Engineer: The target is a ModE family transcriptional regulator, with this sequence: MRVTVGDVIAIGPGKIALLEALDATGSITAAAKSLDMSYRRAWLLIDETNKALKEPAVATAAGGAKGGGSALTDSGRALVALYRQIEDSALAACKTDIKRLLKLLAS

The starting minibinder has this sequence: GEEEEREIRESAKASMLNIVIEVQVIGGEPVTEKELIENARFHVEQFAEYKGISDERIIDRLTREVLREVRKAQ

A model of the two together, with the target as the first chain:
Amino acid sequence: MRVTVGDVIAIGPGKIALLEALDATGSITAAAKSLDMSYRRAWLLIDETNKALKEPAVATAAGGAKGGGSALTDSGRALVALYRQIEDSALAACKTDIKRLLKLLAS
Amino acid sequence: GEEEEREIRESAKASMLNIVIEVQVIGGEPVTEKELIENARFHVEQFAEYKGISDERIIDRLTREVLREVRKAQ
């Protein structure tokens, strides 16, 4: 499922999976590796996600001498939870149609 | 100007330190010299683009400055 704002894809399965991986690891690098994704692609997807939202989904610690980490904000957690709830609701509501669709697919 | 360049340099440095320091702390495969250079330029280009700066001489200089600072942290 992809959610658009105007002509821009604001959120989809790839961005949600990346936010979940980030929540589990605390690191963009580790999240990217867990999804077999380049660091640059992961960084751009997170940056796009933050720009598409009223509040950023991901916050990074200001680095300086300590370096940083990345974490979901409250808005980021809410986004992921809502997206997964919408998916679950749609699957439950469309169960019969999905079974019919699957019978049309090549094995 | 100088303030925009400073912001680009600091933002790119922070992003690079997340890569370098967390690999050192969490473990995993070390960042190669090629990856270090490519990622530093990637971040400088992205933050420069956000400021409307596309002059390659400025990007090259900021990339070298970021790499110098990141290498000190290793």
């Amino acid at each position: 499922m992809r959610v658009t704002v105007g002509d821009v894809i604001a959120i989809g399965p790839g961005k949600i999976a990346l936010l979940e991986a980030l929540d589990a690891t605390g690191s963009i690098t580790a999240a990217a590796k867990s999804l077999d994704m380049s660091y640059r692609r992961a960084w751009l997807l997170i940056d796009e996600t933050n720009k598409a939202l009223k509040e950023p989904a991901v916050a990074t610690a200001a680095g300086g001498a300590k370096g940083g980490g990345s974490a979901l904000t409250d808005s980021g957690r809410a986004l992921v939870a809502l997206y997964r709830q919408i998916e679950d609701s749609a699957l439950a509501a469309c169960k019969t149609d999905i079974k019919r669709l699957l019978k049309l697919l090549a094995s | 100007g100088e303030e925009e360049e400073r912001e680009i340099r600091e933002s790119a440095k922070a992003s690079m330190l997340n890569i370098v320091i967390e690999v050192q702390v969490i473990g995993g495969e070390p960042v190669t010299e090629k990856e270090l250079i490519e990622n530093a330029r990637f971040h400088v280009e992205q933050f420069a683009e956000y400021k409307g700066i596309s002059d390659e001489r400025i990007i090259d200089r900021l990339t070298r400055e970021v790499l110098r600072e990141v290498r000190k942290a290793q």

Analyst: Every structure and every effect on binding discussed here is computed, not measured.

Engineer: If the binder takes His43→Ile, what outcome for binding would you anticipate?

Analyst: A predicted decline. Position 43 is on the binder's second helix. Isoleucine gives up histidine's ring and its ability to hydrogen-bond, but neither design is placed reliably on the target, so no particular contact can be blamed. The starting sequence remains the baseline.

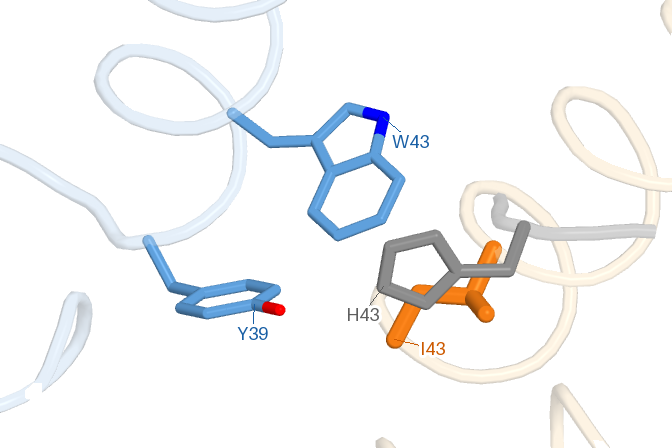
Binder His43→Ile beside target Tyr39 and Trp43, with the old side chain gray, the new one orange and the target's residues blue. The close-ups each come from a single predicted structure, whose polar contacts are dashed; the text goes by what most predictions agree on, which may be fewer bonds.

Engineer: Can you tell me whether His43→Met damages the modelled interface?

Analyst: Yes, predicted binding suffers, and His43 stays. The binding geometry is again uncertain. Flexible methionine and branched isoleucine both fall short, which suggests that hydrophobic bulk alone is not enough here.

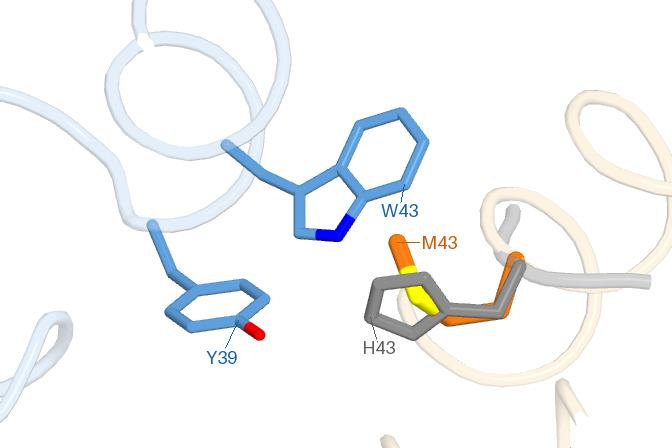
Binder His43→Met beside target Tyr39 and Trp43.

Engineer: Would you expect Ile26→His to loosen the binder's hold?

Analyst: No, the predicted hold is about the same. This puts a polar ring in place of a hydrophobic side chain on the first helix, with no dependable placement before or after. The baseline keeps Ile26.

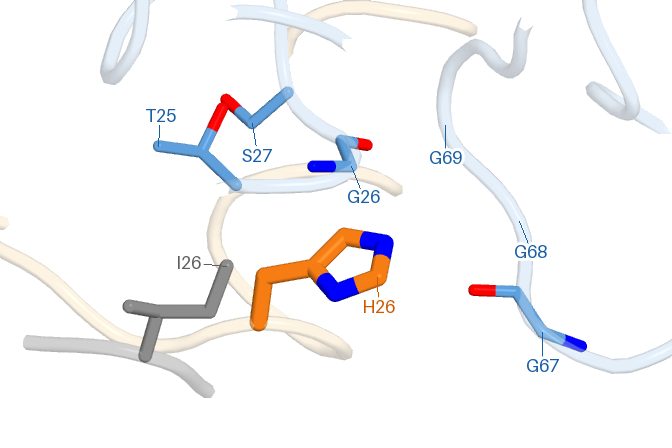
Binder Ile26→His with target Thr25 to Ser27 and Gly67 to Gly69.

Engineer: Could Asn18→His cost the binder some of its predicted grip?

Analyst: Yes, the computed grip loosens, so Asn18 stays. A small amide on the first helix becomes a larger ring, but the complex is too uncertain to show why that matters.

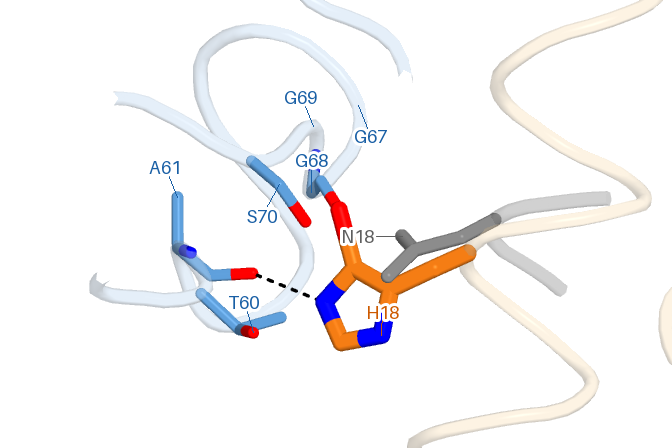
Binder Asn18→His with target Thr60, Ala61 and Gly67 to Ser70.

Engineer: What does Glu22→Gln do to the modelled strength of the complex?

Analyst: It is predicted to weaken it. Neither design has a trustworthy binding geometry. Still, glutamine is nearly the same size as glutamate and lacks its charge, so the charge may matter at this first-helix position. Glu22 is retained.

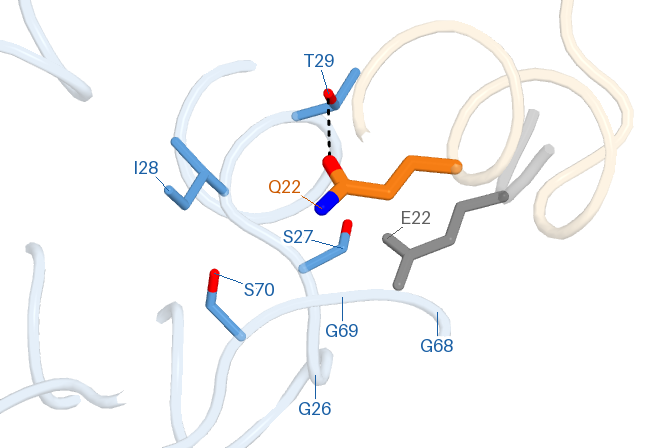
Binder Glu22→Gln with target Gly26 to Thr29 and Gly68 to Ser70.

Engineer: What outcome would you anticipate from Ile21→Tyr?

Analyst: A predicted improvement. Where the baseline has no reliable placement, this design settles into a defined one. Tyr21, on the binder's first helix, lies against the target's Gly67, Gly68 and Gly69 and hydrogen-bonds to the backbone of Gly68. Glycines leave their backbone exposed, which probably suits a flat ring with a polar tip better than a branched hydrocarbon. This design becomes the baseline.

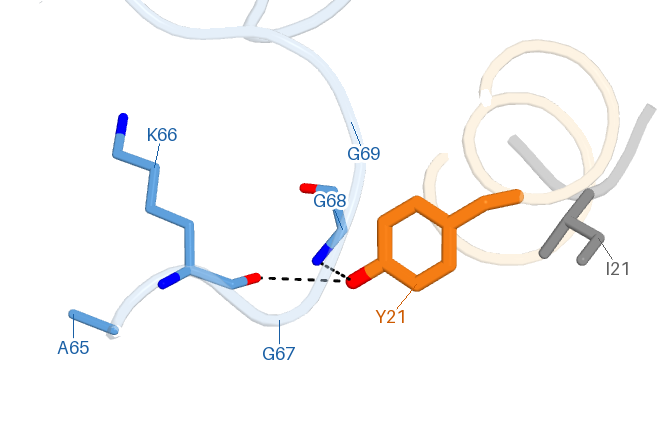
Binder Ile21→Tyr beside target Ala65, Lys66 and Gly67 to Gly69.

Engineer: Can you tell me whether Glu22→Thr harms the predicted interface?

Analyst: Yes, binding is expected to suffer. In the baseline, the binder's Glu22 rests against target Ser27 and hydrogen-bonds to Ser27, Thr29 and the backbone of Ile28. With threonine, the binder can no longer be placed with confidence. A short, neutral, branched side chain probably cannot stand in for the carboxylate, and Glu22 stays.

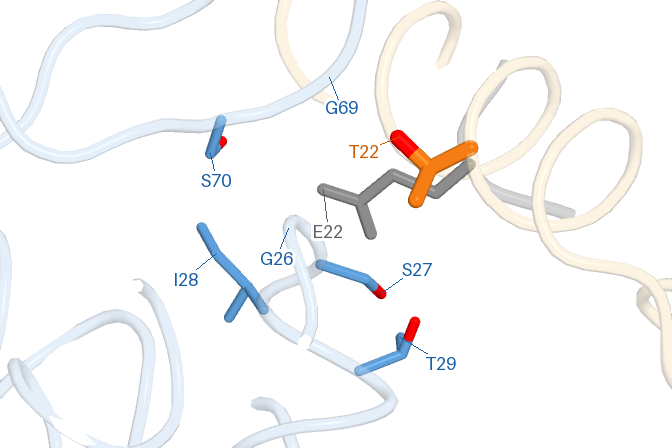
Binder Glu22→Thr, laid onto the baseline's pose, with target Gly26 to Thr29, Gly69 and Ser70.

Engineer: Would you expect Glu38→Gln to loosen the hold on the target?

Analyst: No, the computed hold is essentially unchanged. On the binder's second helix, either side chain only grazes target Arg40, so there seems little to lose by removing the charge. The replacement is not carried forward.

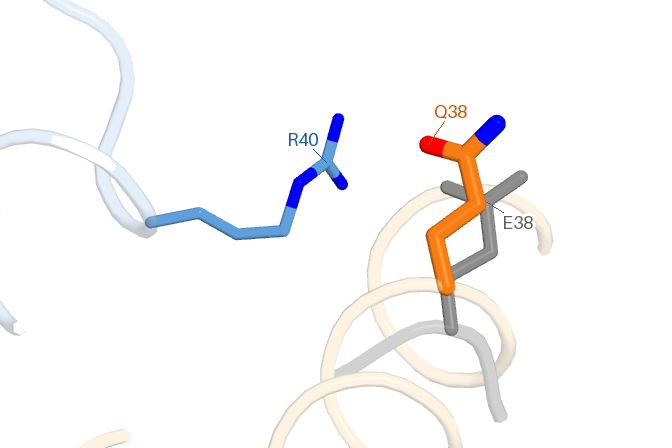
Binder Glu38→Gln near target Arg40.

Engineer: Could Gly27→Glu cost the binder some modelled grip?

Analyst: No, the predicted grip tightens greatly. Gly27, on the binder's first helix, makes no consistent contact. Glutamate reaches the target, forming a salt bridge with Lys33, hydrogen-bonding to Ser27, Thr29 and the backbone of Ala30, and resting against Thr29 and Ala30.

Nearby, binder Val23 now meets target Thr29, while binder Glu22 gains contact with target Ile28 and gives up its hydrogen bond to Ser27. The likely reason for the gain is that hydroxyls, a backbone amide and a lysine together make a good site for a carboxylate. Glu27 joins Tyr21 in the baseline.

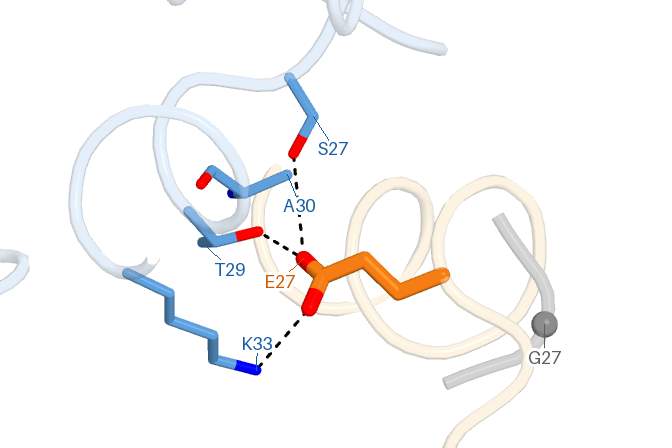
Binder Gly27→Glu with target Ser27, Thr29, Ala30 and Lys33.

Engineer: On this baseline, what does Asn18→His do to the computed strength of the complex?

Analyst: It is predicted to weaken it sharply. The binder's Asn18 hydrogen-bonds to the backbone of target Gly69. Histidine keeps that bond, adds others to the target's Ser70 and Ala61 backbone, and presses against Thr60, Gly68 and Gly69. Those contacts do not explain the loss, although the larger ring may fit awkwardly against the loop. Asn18 stays.

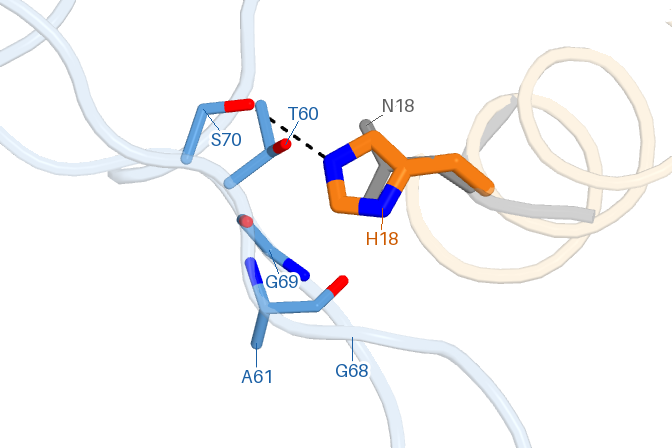
Binder Asn18→His with target Thr60, Ala61, Gly68, Gly69 and Ser70.

Engineer: If the binder takes Ile19→Tyr, what would you anticipate?

Analyst: An improvement in predicted binding. Ile19, on the binder's first helix, touches target Tyr39, whereas tyrosine spans both Tyr39 and Thr29. The longer aromatic side chain plausibly covers that surface better.

Contacts on the binder's second helix change too, and may contribute. Glu38 gains a salt bridge and Asn39 a hydrogen bond with target Arg40. Binder Tyr50 trades its hydrogen bond to target Lys51 for packing, and binder Phe42 loses contact with target Tyr39. Tyr19 is carried into the baseline.

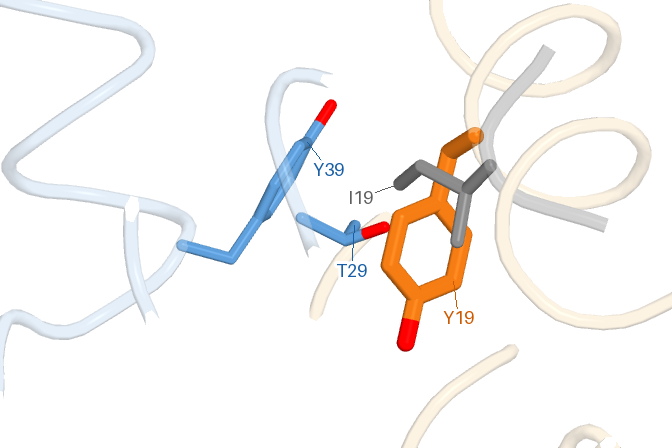
Binder Ile19→Tyr with target Thr29 and Tyr39.

Engineer: Can you tell me whether Asn39→Phe damages the computed interface?

Analyst: No, predicted binding holds. The binder's Asn39 lies against target Tyr39 and hydrogen-bonds to Arg40, while phenylalanine packs against both without that bond. Binder Glu27 gains a hydrogen bond to target Ser27 and binder Phe42 regains target Tyr39, but binder Glu22 loses its bond to the target's Thr29 backbone. The changes appear to cancel, and the baseline keeps Asn39.

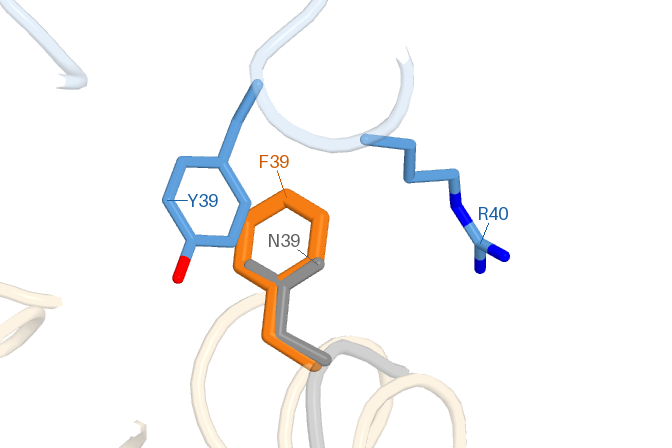
Binder Asn39→Phe with target Tyr39 and Arg40.

Engineer: With Tyr19 in the binder, would you expect Asn18→His to loosen its hold?

Analyst: Yes, the predicted hold loosens. Asn18 now touches target Gly69 and hydrogen-bonds to its backbone and to Ser70. Histidine keeps the Ser70 bond and touches Thr60 and Gly69, but loses the backbone bond, and binder Glu22 loses contact with Gly69. Histidine fares worse on all three baselines, even where that bond survives, so its size or shape is the likelier problem. Asn18 remains.

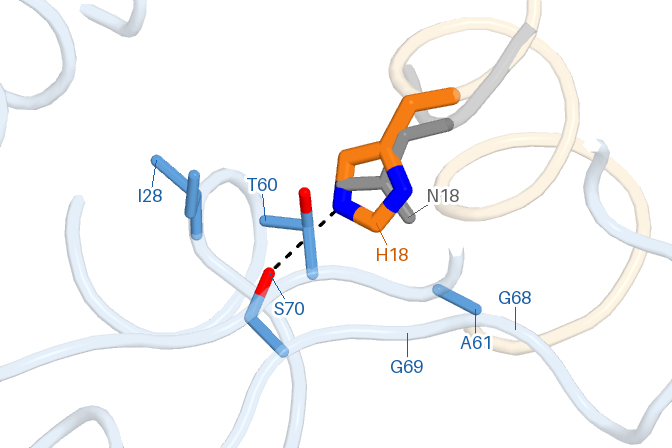
Binder Asn18→His with target Ile28, Thr60, Ala61 and Gly68 to Ser70.

Engineer: Could Glu22→His cost the binder some predicted grip?

Analyst: Yes, the modelled grip loosens greatly. Glu22 bridges two stretches of the target, touching Ser27, Ile28 and Gly69 and hydrogen-bonding to the backbones of Ile28, Thr29 and Ser70, as well as the Ser70 side chain. Histidine retains only the Gly69 contact, and binder Asn18 also loses its contacts with Gly69 and Ser70.

Target Ile28 and Thr29 begin a helix, where exposed backbone amides typically welcome a negative charge. That could explain why glutamine, threonine and histidine all do worse. Glu22 stays.

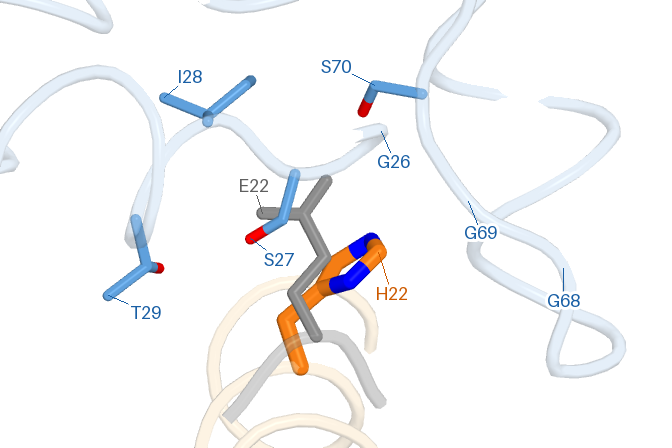
Binder Glu22→His with target Gly26 to Thr29 and Gly68 to Ser70.

Engineer: What does Glu22→Asp do to the predicted strength of the complex?

Analyst: Nothing notable is predicted. The shorter acid loses the target's Gly69 and Ser70, but sits against Ser27 and Thr29 and keeps the bonds to the Ile28 and Thr29 backbones.

Elsewhere, binder Asn18 loses its packing on target Gly69 and its bond to Ser70, and binder Val23 leaves target Thr29. Binder Leu17 and Glu27 gain packing on target Gly63 and Lys33, respectively. A carboxylate at the start of the target helix seems to matter more than side-chain length. The baseline keeps Glu22.

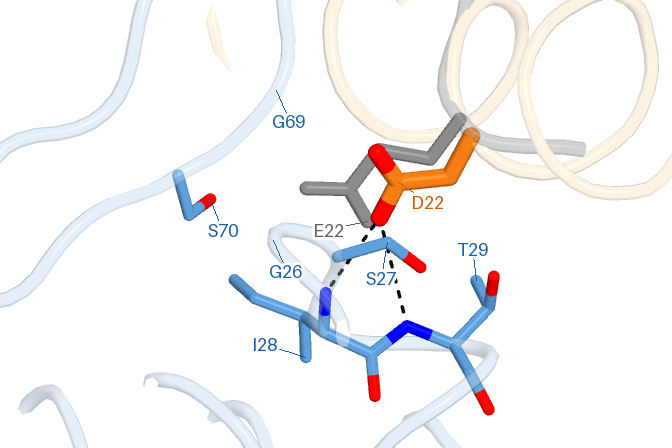
Binder Glu22→Asp with target Gly26 to Thr29, Gly69 and Ser70.

Engineer: What outcome for binding would you anticipate from Ala14→Leu?

Analyst: Essentially no predicted change. Ala14, on the binder's first helix, only brushes target Ala62, and leucine only brushes Ala62 and Gly63. The added bulk apparently finds little to settle against, so Ala14 stays.

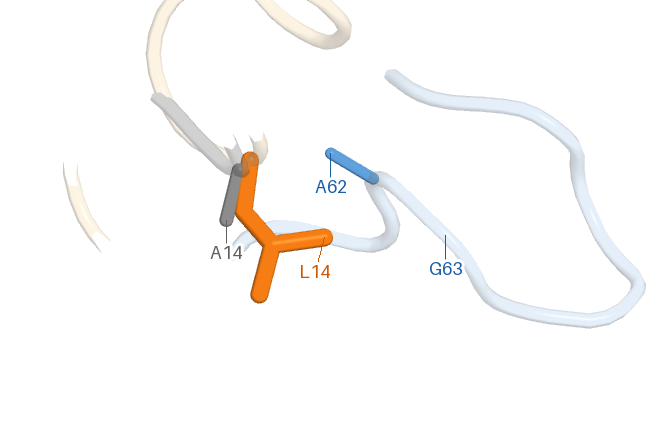
Binder Ala14→Leu near target Ala62 and Gly63.

Engineer: Can you tell me whether Glu38→Ile harms the modelled interface?

Analyst: No, binding is expected to hold. The salt bridge from binder Glu38 to target Arg40 gives way to packing against the same arginine. Salt bridges open to water often add little, which may be the case here and would fit the neutral result with glutamine. The baseline is unchanged.

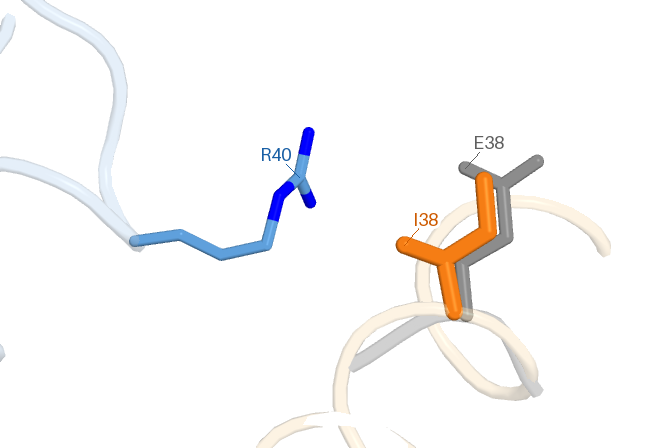
Binder Glu38→Ile beside target Arg40.

Engineer: Would you expect Lys72→Arg to loosen the binder's hold?

Analyst: No, the computed hold is about the same. Position 72 is on the binder's third helix, where neither residue makes lasting contact with the target, and the positive charge is conserved. Lys72 stays.

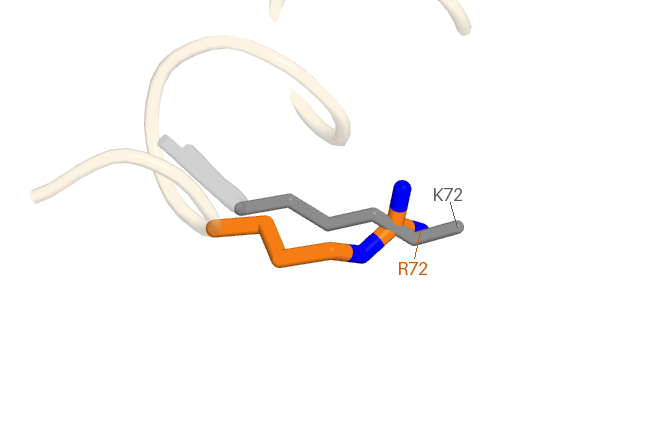
Binder Lys72→Arg, with no target residue close enough to be drawn.

Engineer: Could Asn39→Thr cost the binder some of its computed grip?

Analyst: No, the predicted grip stays much as before. Threonine still touches target Tyr39 but lacks the hydrogen bond to Arg40, while binder Phe42 regains contact with target Tyr39. As with phenylalanine here, that bond appears dispensable. The baseline keeps Asn39.

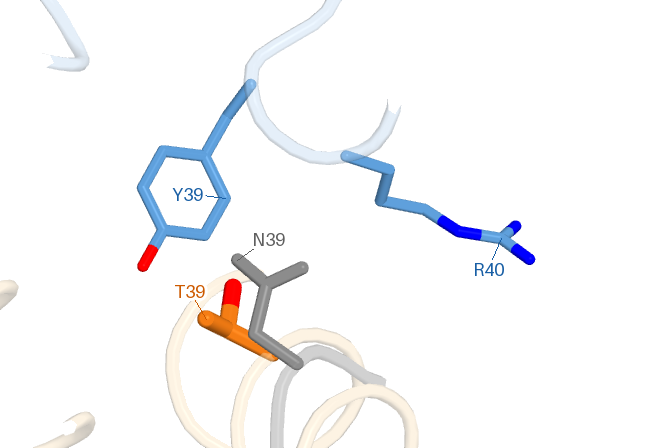
Binder Asn39→Thr with target Tyr39 and Arg40.

Engineer: Which design comes out best overall?

Analyst: The one carrying Ile19→Tyr/Ile21→Tyr/Gly27→Glu. It is predicted to bind far better than the start, and its interface is modelled with confidence.

Its sequence is: GEEEEREIRESAKASMLNYVYEVQVIEGEPVTEKELIENARFHVEQFAEYKGISDERIIDRLTREVLREVRKAQ

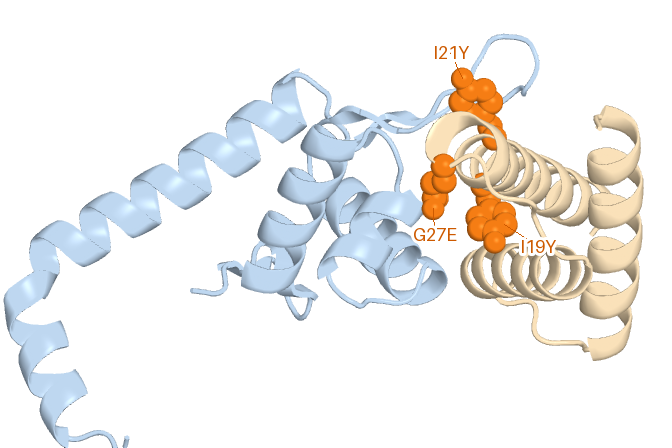
The whole final complex, with the target pale blue, the binder pale orange and the side chains from Ile19→Tyr/Ile21→Tyr/Gly27→Glu as orange spheres.

Engineer: What does this target want from a binder?

Analyst: On the binder's first helix, the predictions favor two acids and two tyrosines. Glutamate or aspartate at 22 meets the target's Ile28 and Thr29 backbones, and glutamate at 27 engages its Thr29, Ala30 and Lys33. Tyrosine at 21 lies along the target's Gly67 to Gly69 loop, and tyrosine at 19 spans its Thr29 and Tyr39. A compact asparagine at 18 bonds to target Gly69 and Ser70.

On the second helix, they favor histidine at 43, which in the final model hydrogen-bonds to target Tyr39 and rests against Tyr39 and Trp43. Binder Phe42, Gln46 and Phe47 also cover target Trp43, and binder Tyr50 meets target Asp47 and Lys51, though no replacement tests those four positions. Binder positions 14, 26, 38, 39 and 72 tolerate the replacements tried, without clear gain.

The predictions argue against removing the binder's acid at 22, putting histidine at 18, or using isoleucine or methionine at 43. They seem to reward side chains that match the target's local charge and shape, and extra contacts alone are no guarantee of better predicted binding.